How Changes in a Nanobody's Loops Altered Its Modelled Grip on a Rhodanese Domain

The target was a rhodanese domain-containing protein from Azoarcus, and the binder was a nanobody of 125 residues. Both were numbered sequentially along the chains shown here.

Target sequence: MDDAIAAVLGRAQGRAREGAYGYCGSLTPAEAWAVMEARPQAKLVDIRAWQECALVGHVPGAFEIEFRRFPDWTPAPEFVAEVSARLARGDLILLLGRTTGRADEAGRVLAGEGFRQVYIVLEGFEGEADAEGRRIVNGWRQAGLPWYQT

Starting nanobody: EVQLLESGGGLVQPGGSLRLSCAASGRFVSDLDFGWFRQAPGKGREFVATILVDYGTTYYGDSVKGRFTISRDNSKNTAYLQMNSLRAEDTAVYYCAAFYDGPGNYDNEKVYTYWGQGTQVTVSS

The predicted pose of the binder on its target:
Amino acid sequence: MDDAIAAVLGRAQGRAREGAYGYCGSLTPAEAWAVMEARPQAKLVDIRAWQECALVGHVPGAFEIEFRRFPDWTPAPEFVAEVSARLARGDLILLLGRTTGRADEAGRVLAGEGFRQVYIVLEGFEGEADAEGRRIVNGWRQAGLPWYQT
Amino acid sequence: EVQLLESGGGLVQPGGSLRLSCAASGRFVSDLDFGWFRQAPGKGREFVATILVDYGTTYYGDSVKGRFTISRDNSKNTAYLQMNSLRAEDTAVYYCAAFYDGPGNYDNEKVYTYWGQGTQVTVSS
């Protein structure tokens, strides 16, 4: 299955080249899960606020490191320091936000700080809202991937 | 990279109406929450309104509540500010602003990552 994961990472890298992301790539939730299963060294970093994880759901095994914090919702000045304290610059890092946008911002920040293998998880944990505002279209939960509430 | 482009500013008489638009372009713009701020000459930026992706929930500054309406068209990644019953005090440069996908202190400009260049609104007789 090494060829299959190489193809997954190749598609992810292709998306980043086409979009000029500034980091390595983007993965769908299913692709991110496949990478994590095939590569035990991959690190899933959940960049949602602590309250979002607690109230909406946690991903098992994720490093929970906030990119923005309640209640002010301003960018956390300690984000890079917290990532650096727990992860190495060469680690394979998969960033998970609520949707895609926060992960894209965080990915550019980490790449600018010398993190060499940064990917984002498209759609995020909750996915896009439908016309009625419901979070049932896509995302980690809608893909049926592991998550829990405490 | 996200870019915001405002349009629709101009000169209008007191009591008149004007509609501002803010079109977002770039990647992942469907996740954006939009806000409007304004800056009158010699003053700091003032919060006007915010609209969220979630349920189209809206918030307004006290000075514009009841007169201004923020809306969005998600198919065009565009926010609108309908300004009715305009007063001389509404004269300002109006800035569109945006941030990703979360609750916050919407009247705090530091929440907003992306900013347009502004459009002038002048209310005079």

The structures were computed, and every gain or loss in binding described here is a change in how favorably a structure prediction model judged the interface, not a laboratory measurement.

The first variant carried three mutations: R to V at position 27 in CDR1, and D to Y at position 101 and T to N at position 113, both in CDR3. Together they were predicted to weaken binding greatly, so the starting design remained the incumbent. In that design, R27 formed a salt bridge with the target's D104, D101 paired with the target's R102, and T113 hydrogen bonded to R68. The model could not place the variant with confidence, so its new contacts could not be read. Tyrosine has no negative charge to offer R102, which may have contributed.

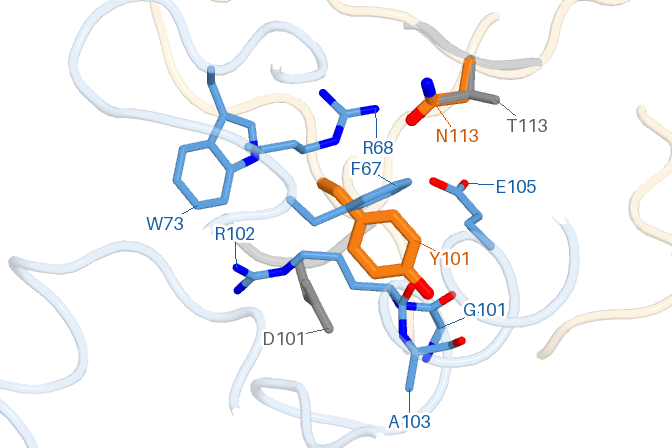
D101Y and T113N laid onto the earlier design's pose, with target residues including R68, W73, R102 and E105 (old side chains gray, new ones orange, target residues blue). Throughout, dashed lines are the polar contacts of just the one model drawn; some don't hold up in repeat predictions, and the text doesn't count them.

Next came R to L at position 27, with G to S at position 104 and N to Q at position 108, both in CDR3. The modelled interface deteriorated, though less drastically, and the incumbent stayed. L27 still packed against the target's G19 and Y21 but lost the arginine's salt bridge with D104. S104 and Q108 made no substantial contact. Elsewhere, D31 lost its hydrogen bonds to T99 and T100, and F99 came away from W73. Those losses probably mattered, although K110 gained a salt bridge with D72.

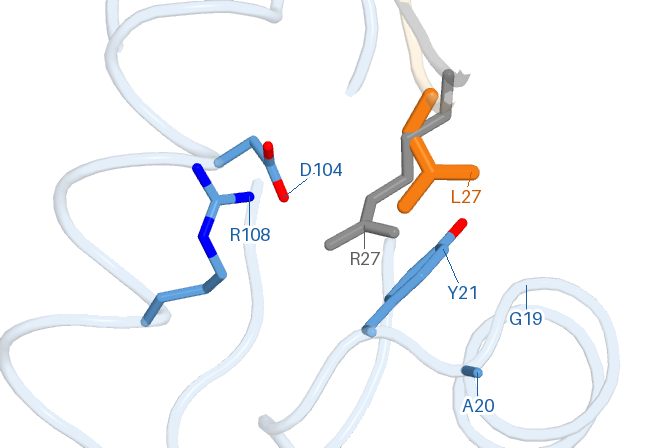
R27L beside target residues G19, A20, Y21, D104 and R108.

The third variant combined R to F at position 27 with G to R at position 102 in CDR3. The modelled interaction became much weaker, and the incumbent held. The nanobody settled in a different pose, in which F27 had no lasting contact with the target and R102 only grazed T100. With the whole pose altered, the contacts could not show which mutation was responsible.

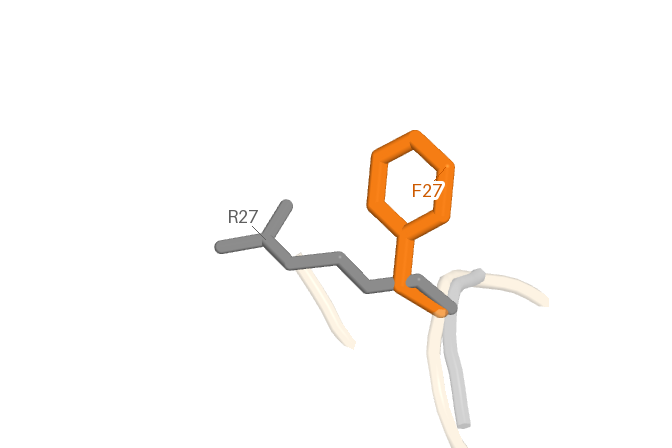
R27F, with the old binder laid onto the new pose and no target residue close enough to be drawn.

Two CDR3 mutations followed: Y to D at position 100 and P to E at position 103. This pair was predicted to be severely damaging, and neither mutation was kept. Y100 had packed against the target's G101 and E105; D100 kept only G101. P103 had rested on F70 and W73, whereas E103 made just a light contact with W73. Both replacements put a charged side chain where an uncharged one had packed, a plausible reason for the loss.

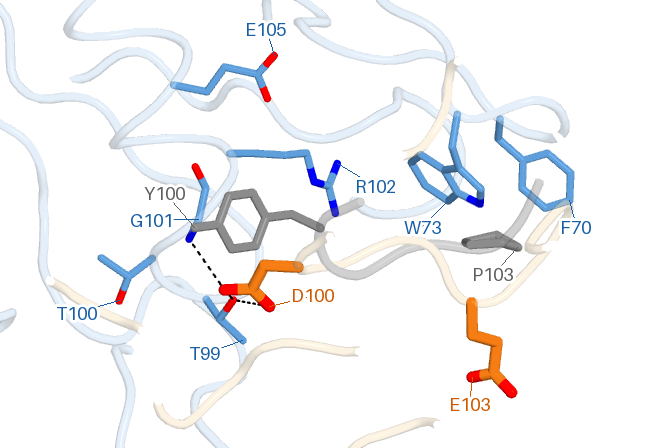
Y100D and P103E near target residues including F70, W73, G101 and E105.

Then F to L at position 28 in CDR1 was paired with Y to R at position 100. Predicted binding was far weaker, leaving the incumbent unchanged. F28 had been enclosed by the target's Y21, T100, D104, I120 and L122, while Y100 packed on G101 and E105. No reliable pose emerged for the variant. Both mutations removed an aromatic ring, which may have cost packing, but the two effects could not be separated.

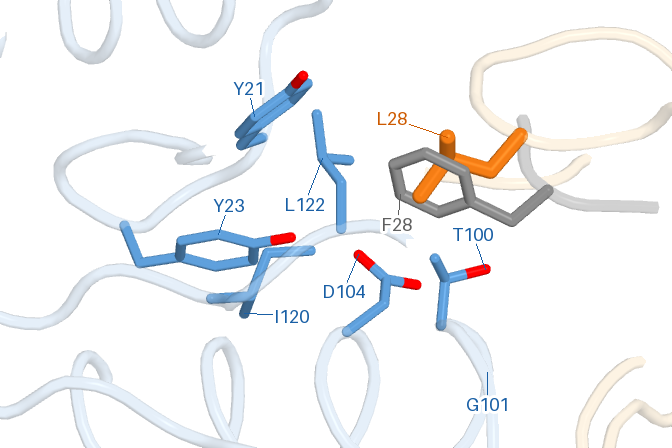
F28L among target residues including Y21, T100, D104, I120 and L122.

The sixth variant changed D to T at position 54 in CDR2 and G to P at position 102. The modelled interface improved, and both mutations were carried forward in a new incumbent. D54 had formed salt bridges with the target's R98 and R135; T54 kept a hydrogen bond to R135 and packed on A129. P102 packed against W73, which G102 had only skimmed. D31 lost its hydrogen bonds to T99 and T100, so the balance of contacts did not fully explain the gain. Threonine may have suited the site by staying polar without needing a charge partner.

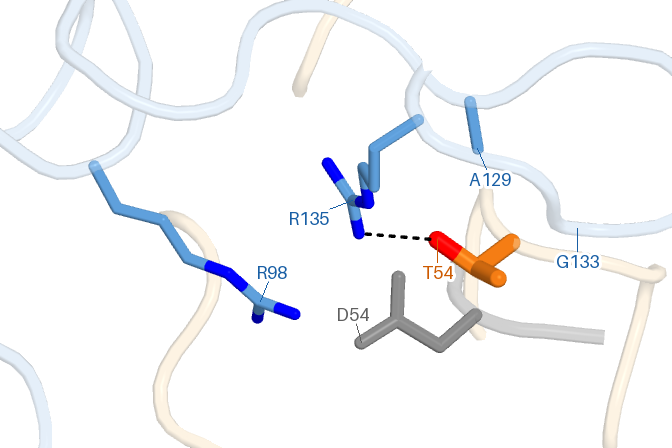
D54T near target residues R98, A129, G133 and R135.

On this new background, R to L at position 27 returned, now with K to R at position 110 in CDR3. Predicted binding was essentially unchanged, and the incumbent was retained. R27 had again bridged to D104 and hydrogen bonded to the backbone of A20 and Y21; L27 had only packing on G19 and Y21. R110 packed on T74 just as K110 had. Leucine's nonpolar contact may have offset part of what the arginine lost.

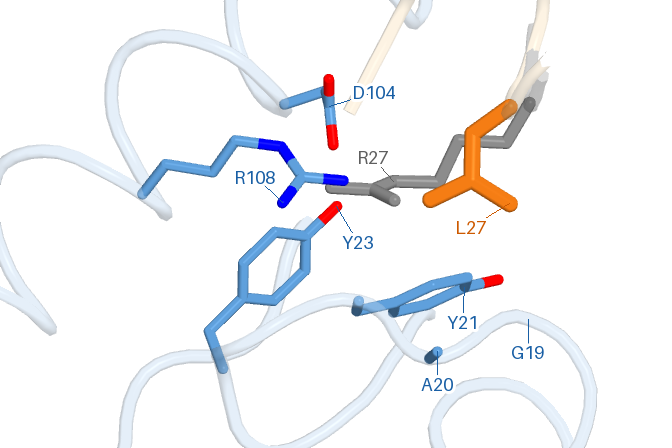
R27L near target residues including G19, Y21, D104 and R108.

Neighboring CDR3 positions changed next: P to Y at 103 and G to F at 104. The pair was predicted to strengthen binding, and both mutations entered the incumbent. P103 had packed on W73 alone. Y103 packed on E52, F70, W73 and R98, and hydrogen bonded to E52. F104 packed on F70, where G104 had offered no side chain. Aromatic surface against the target's own aromatic residues was a likely source of the gain, even though Y100 lost its packing on E105 and D101 its hydrogen bond to T99.

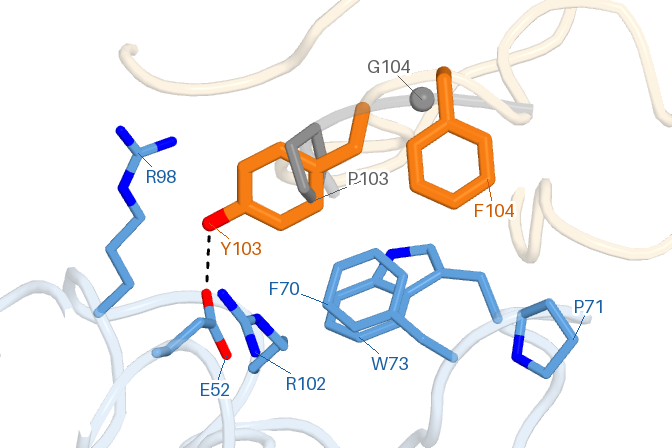
P103Y and G104F near target residues including E52, F70, W73 and R98.

Two further CDR3 mutations were F to Y at position 99 and Y to K at position 114. Together they were predicted to weaken binding heavily, so the incumbent was kept. Y99 still packed on R68 and R102, and added a hydrogen bond to R68. K114 exchanged the hydrogen bond that Y114 had made to R108 for a salt bridge with E105, but its positive charge also lay close to R108. That repulsion may have hurt, as may the loss of V111's backbone hydrogen bond to R68.

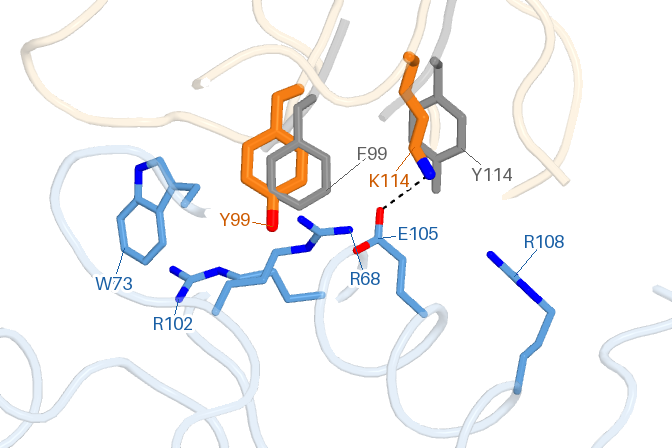
F99Y and Y114K near target residues R68, W73, R102, E105 and R108.

The tenth variant replaced Y with K at position 103 and F with Q at position 104. The modelled interface deteriorated, and the aromatic pair remained in the incumbent. K103 held none of the contacts Y103 had made with E52, F70, W73 and R98, and Q104 did no more than brush P71. Neither flexible, polar side chain replaced the lost aromatic packing, the simplest reading of the result.

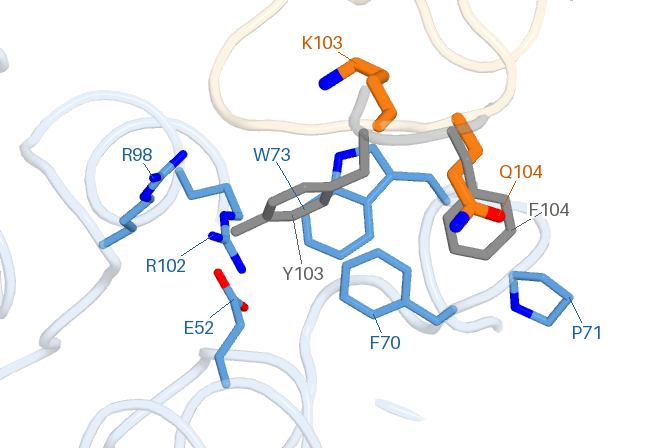
Y103K and F104Q near target residues including E52, F70, P71 and W73.

Y to N at position 55 in CDR2 then came with V to W at position 111 in CDR3. The modelled interaction became much weaker, and the incumbent was unchanged. Y55 had packed on the target's E132; N55 made only marginal contact nearby. W111 still packed on W73 and reached P71, but the backbone hydrogen bond from position 111 to R68 disappeared. The larger side chain may have disturbed that backbone contact, although Y55N could also have contributed.

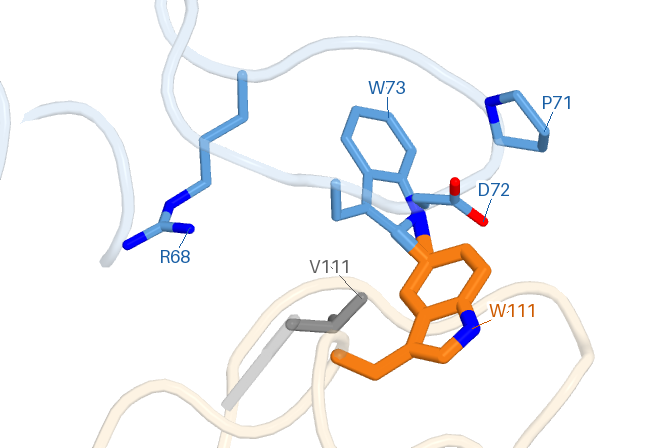
V111W near target residues R68, P71, D72 and W73.

A triple variant followed: D to I at position 31 in CDR1, F to S at position 99 and Y to L at position 103. It was predicted to be highly damaging, and none of the three was kept. I31 packed on E128, while D31's packing on T99 was lost. S99 gave up F99's contacts with R68, R102 and E105, and L103 had no durable contact where Y103 had reached E52, F70, W73 and R98. Losing two aromatic side chains from CDR3 probably weakened the packing, but the share due to each mutation was unknown.

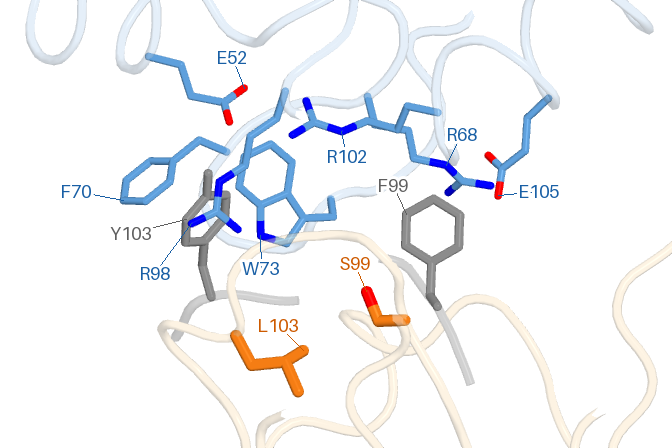
F99S and Y103L near target residues including E52, R68, F70, W73 and R102.

Three more mutations came together: Y to D at position 55, Y to F at position 100 and F to T at position 104. Predicted binding fell sharply, and the incumbent stayed in place. D55 lost the packing on E132, and T104 kept only slight contact with F70, P71 and W73. F100 packed on G101 just as Y100 had, so its contacts gave no clear reason for the drop. An acidic side chain near E132 was a poor match in charge, one possible factor.

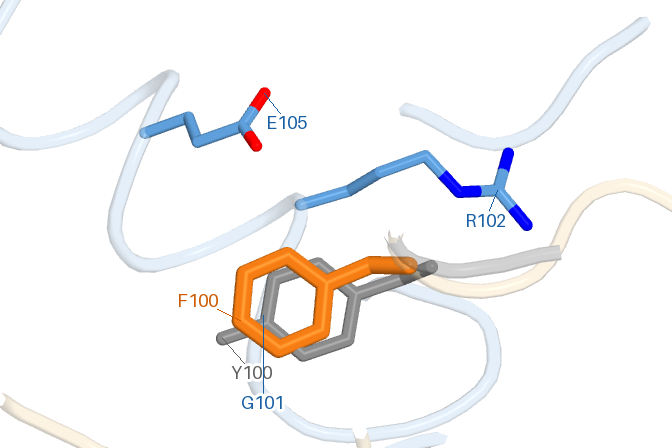
Y100F near target residues G101, R102 and E105.

In CDR3, D to E at position 101 was joined by N to D at position 105. The pair was predicted to be strongly damaging, and the incumbent survived. D101 had formed salt bridges with both R98 and R102; E101 kept only the one with R102 and sat near the like-charged E105. N105 had hydrogen bonded to the backbone of P71 and packed on W73, but D105 held neither contact. At position 101 the charge was preserved, so the longer side chain may simply have fitted less well.

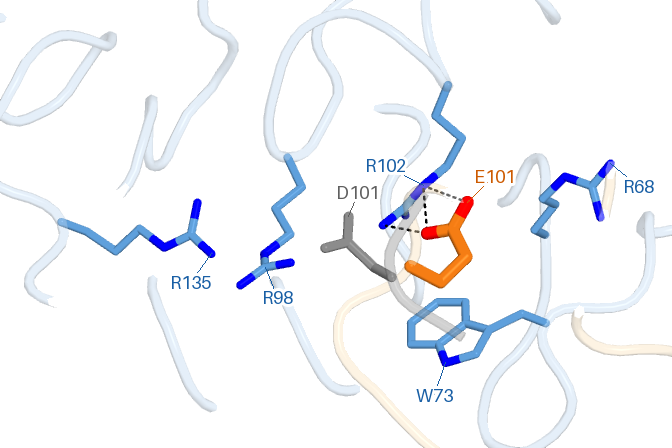
D101E near target residues including W73, R98, R102 and R135.

The next variant paired R to M at position 27 with D to Y at position 101. Its modelled interface was much worse, and the incumbent remained. R27 had been bridged to D104, and D101 to R98 and R102. The model again found no trustworthy pose, so no replacement contacts could be described. Neither new side chain carried a charge, and the loss of D101's pairing with two arginines was a plausible contributor.

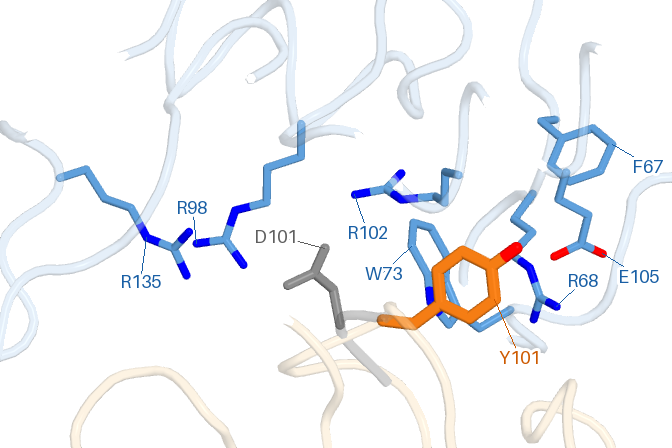
D101Y laid onto the earlier design's pose, near target residues including W73, R98, R102 and E105.

Another triple variant carried T to K at position 57 in CDR2, F to V at position 99 and P to S at position 102. Predicted binding was stronger, and all three mutations were carried into a new incumbent. Position 57 had no lasting contact before or after. V99 only touched R68, where F99 had packed on R68, R102 and E105, and S102 skimmed W73 much as P102 had. Meanwhile, Y103 gained a hydrogen bond to R98, Y100 packed on E105 and D101 packed on R102. These gains may have helped, but the contacts did not fully explain the improvement or show which mutation produced it.

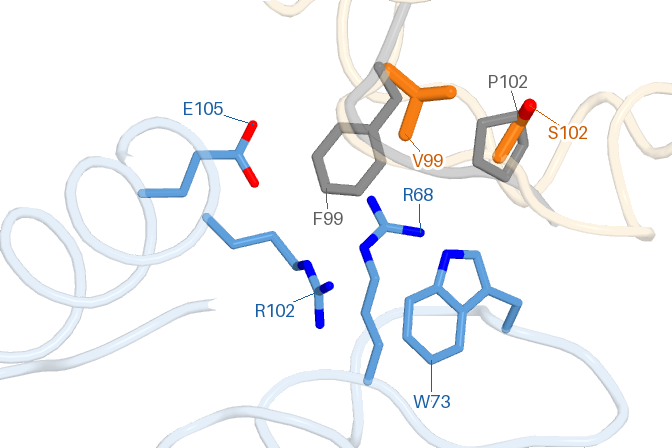
F99V and P102S near target residues R68, W73, R102 and E105.

F to A at position 28 was then combined with T to D at position 54. The two were predicted to weaken binding greatly, and the incumbent was not replaced. A28 made only faint contact with G101 and D104, where F28 had packed on Y21, T100, D104, I120 and L122. D54 gained a salt bridge with R135, yet that did not rescue the variant. Alanine was probably too small to fill the space left by the phenylalanine.

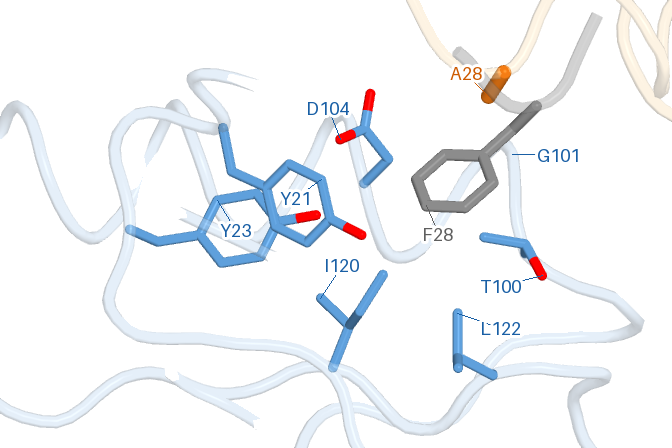
F28A near target residues including Y21, T100, D104, I120 and L122.

The overall best design was therefore the incumbent that carried D54T, T57K, F99V, G102S, P103Y and G104F relative to the start. Its modelled interface was far better than the starting design's, and its predicted pose was confident.

Final nanobody: EVQLLESGGGLVQPGGSLRLSCAASGRFVSDLDFGWFRQAPGKGREFVATILVTYGKTYYGDSVKGRFTISRDNSKNTAYLQMNSLRAEDTAVYYCAAVYDSYFNYDNEKVYTYWGQGTQVTVSS

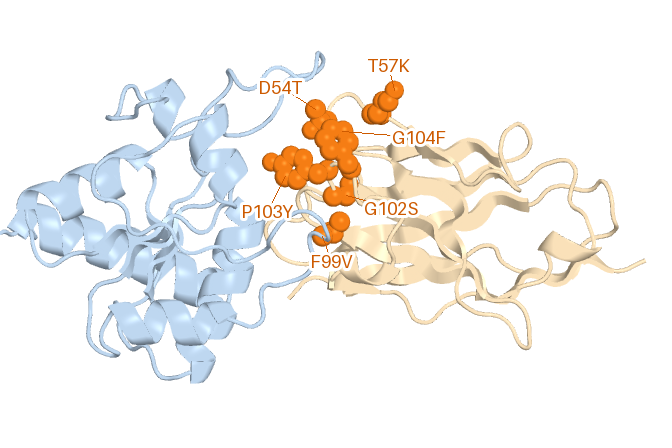
The whole final complex, with the target pale blue, the binder pale orange and the side chains that differ from the start shown as orange spheres.

Every variant carried more than one mutation, so the lessons about single positions remained tentative. The predictions favored a large aromatic side chain at position 28, set among the target's Y21, T100, D104, I120 and L122; leucine and alanine both appeared in much weaker variants. They also favored tyrosine at position 103, where it could pack on F70 and W73 and hydrogen bond to E52 and R98. Glutamate, lysine and leucine there all accompanied losses. Phenylalanine at 104 was part of a gain, while glutamine and threonine accompanied losses.

At position 101, the target's R98 and R102 called for a negative charge, and aspartate was favored over the longer glutamate as well as over tyrosine. Position 54 seemed to want a small polar residue: threonine kept a hydrogen bond to R135, and the return to aspartate came with a loss. Tyrosine was the safer choice at 55 and 100, as was asparagine at 105, valine at 111 and tyrosine at 114, though none of these was tested alone.

Other positions gave more room. R27 made many contacts, yet leucine was tolerated there in one background, so arginine looked useful rather than essential. Position 99 accepted valine in an improved variant, despite losses alongside tyrosine and serine, and position 102 accepted proline and then serine, while arginine accompanied a changed pose. Overall, the predictions favored aromatic packing around F70 and W73, a filled pocket around I120 and L122, and an acidic partner for R98 and R102. They advised against stripping aromatic residues from those surfaces, placing acids beside E105 or E132, or bringing a positive charge close to R108 without a clear compensating contact.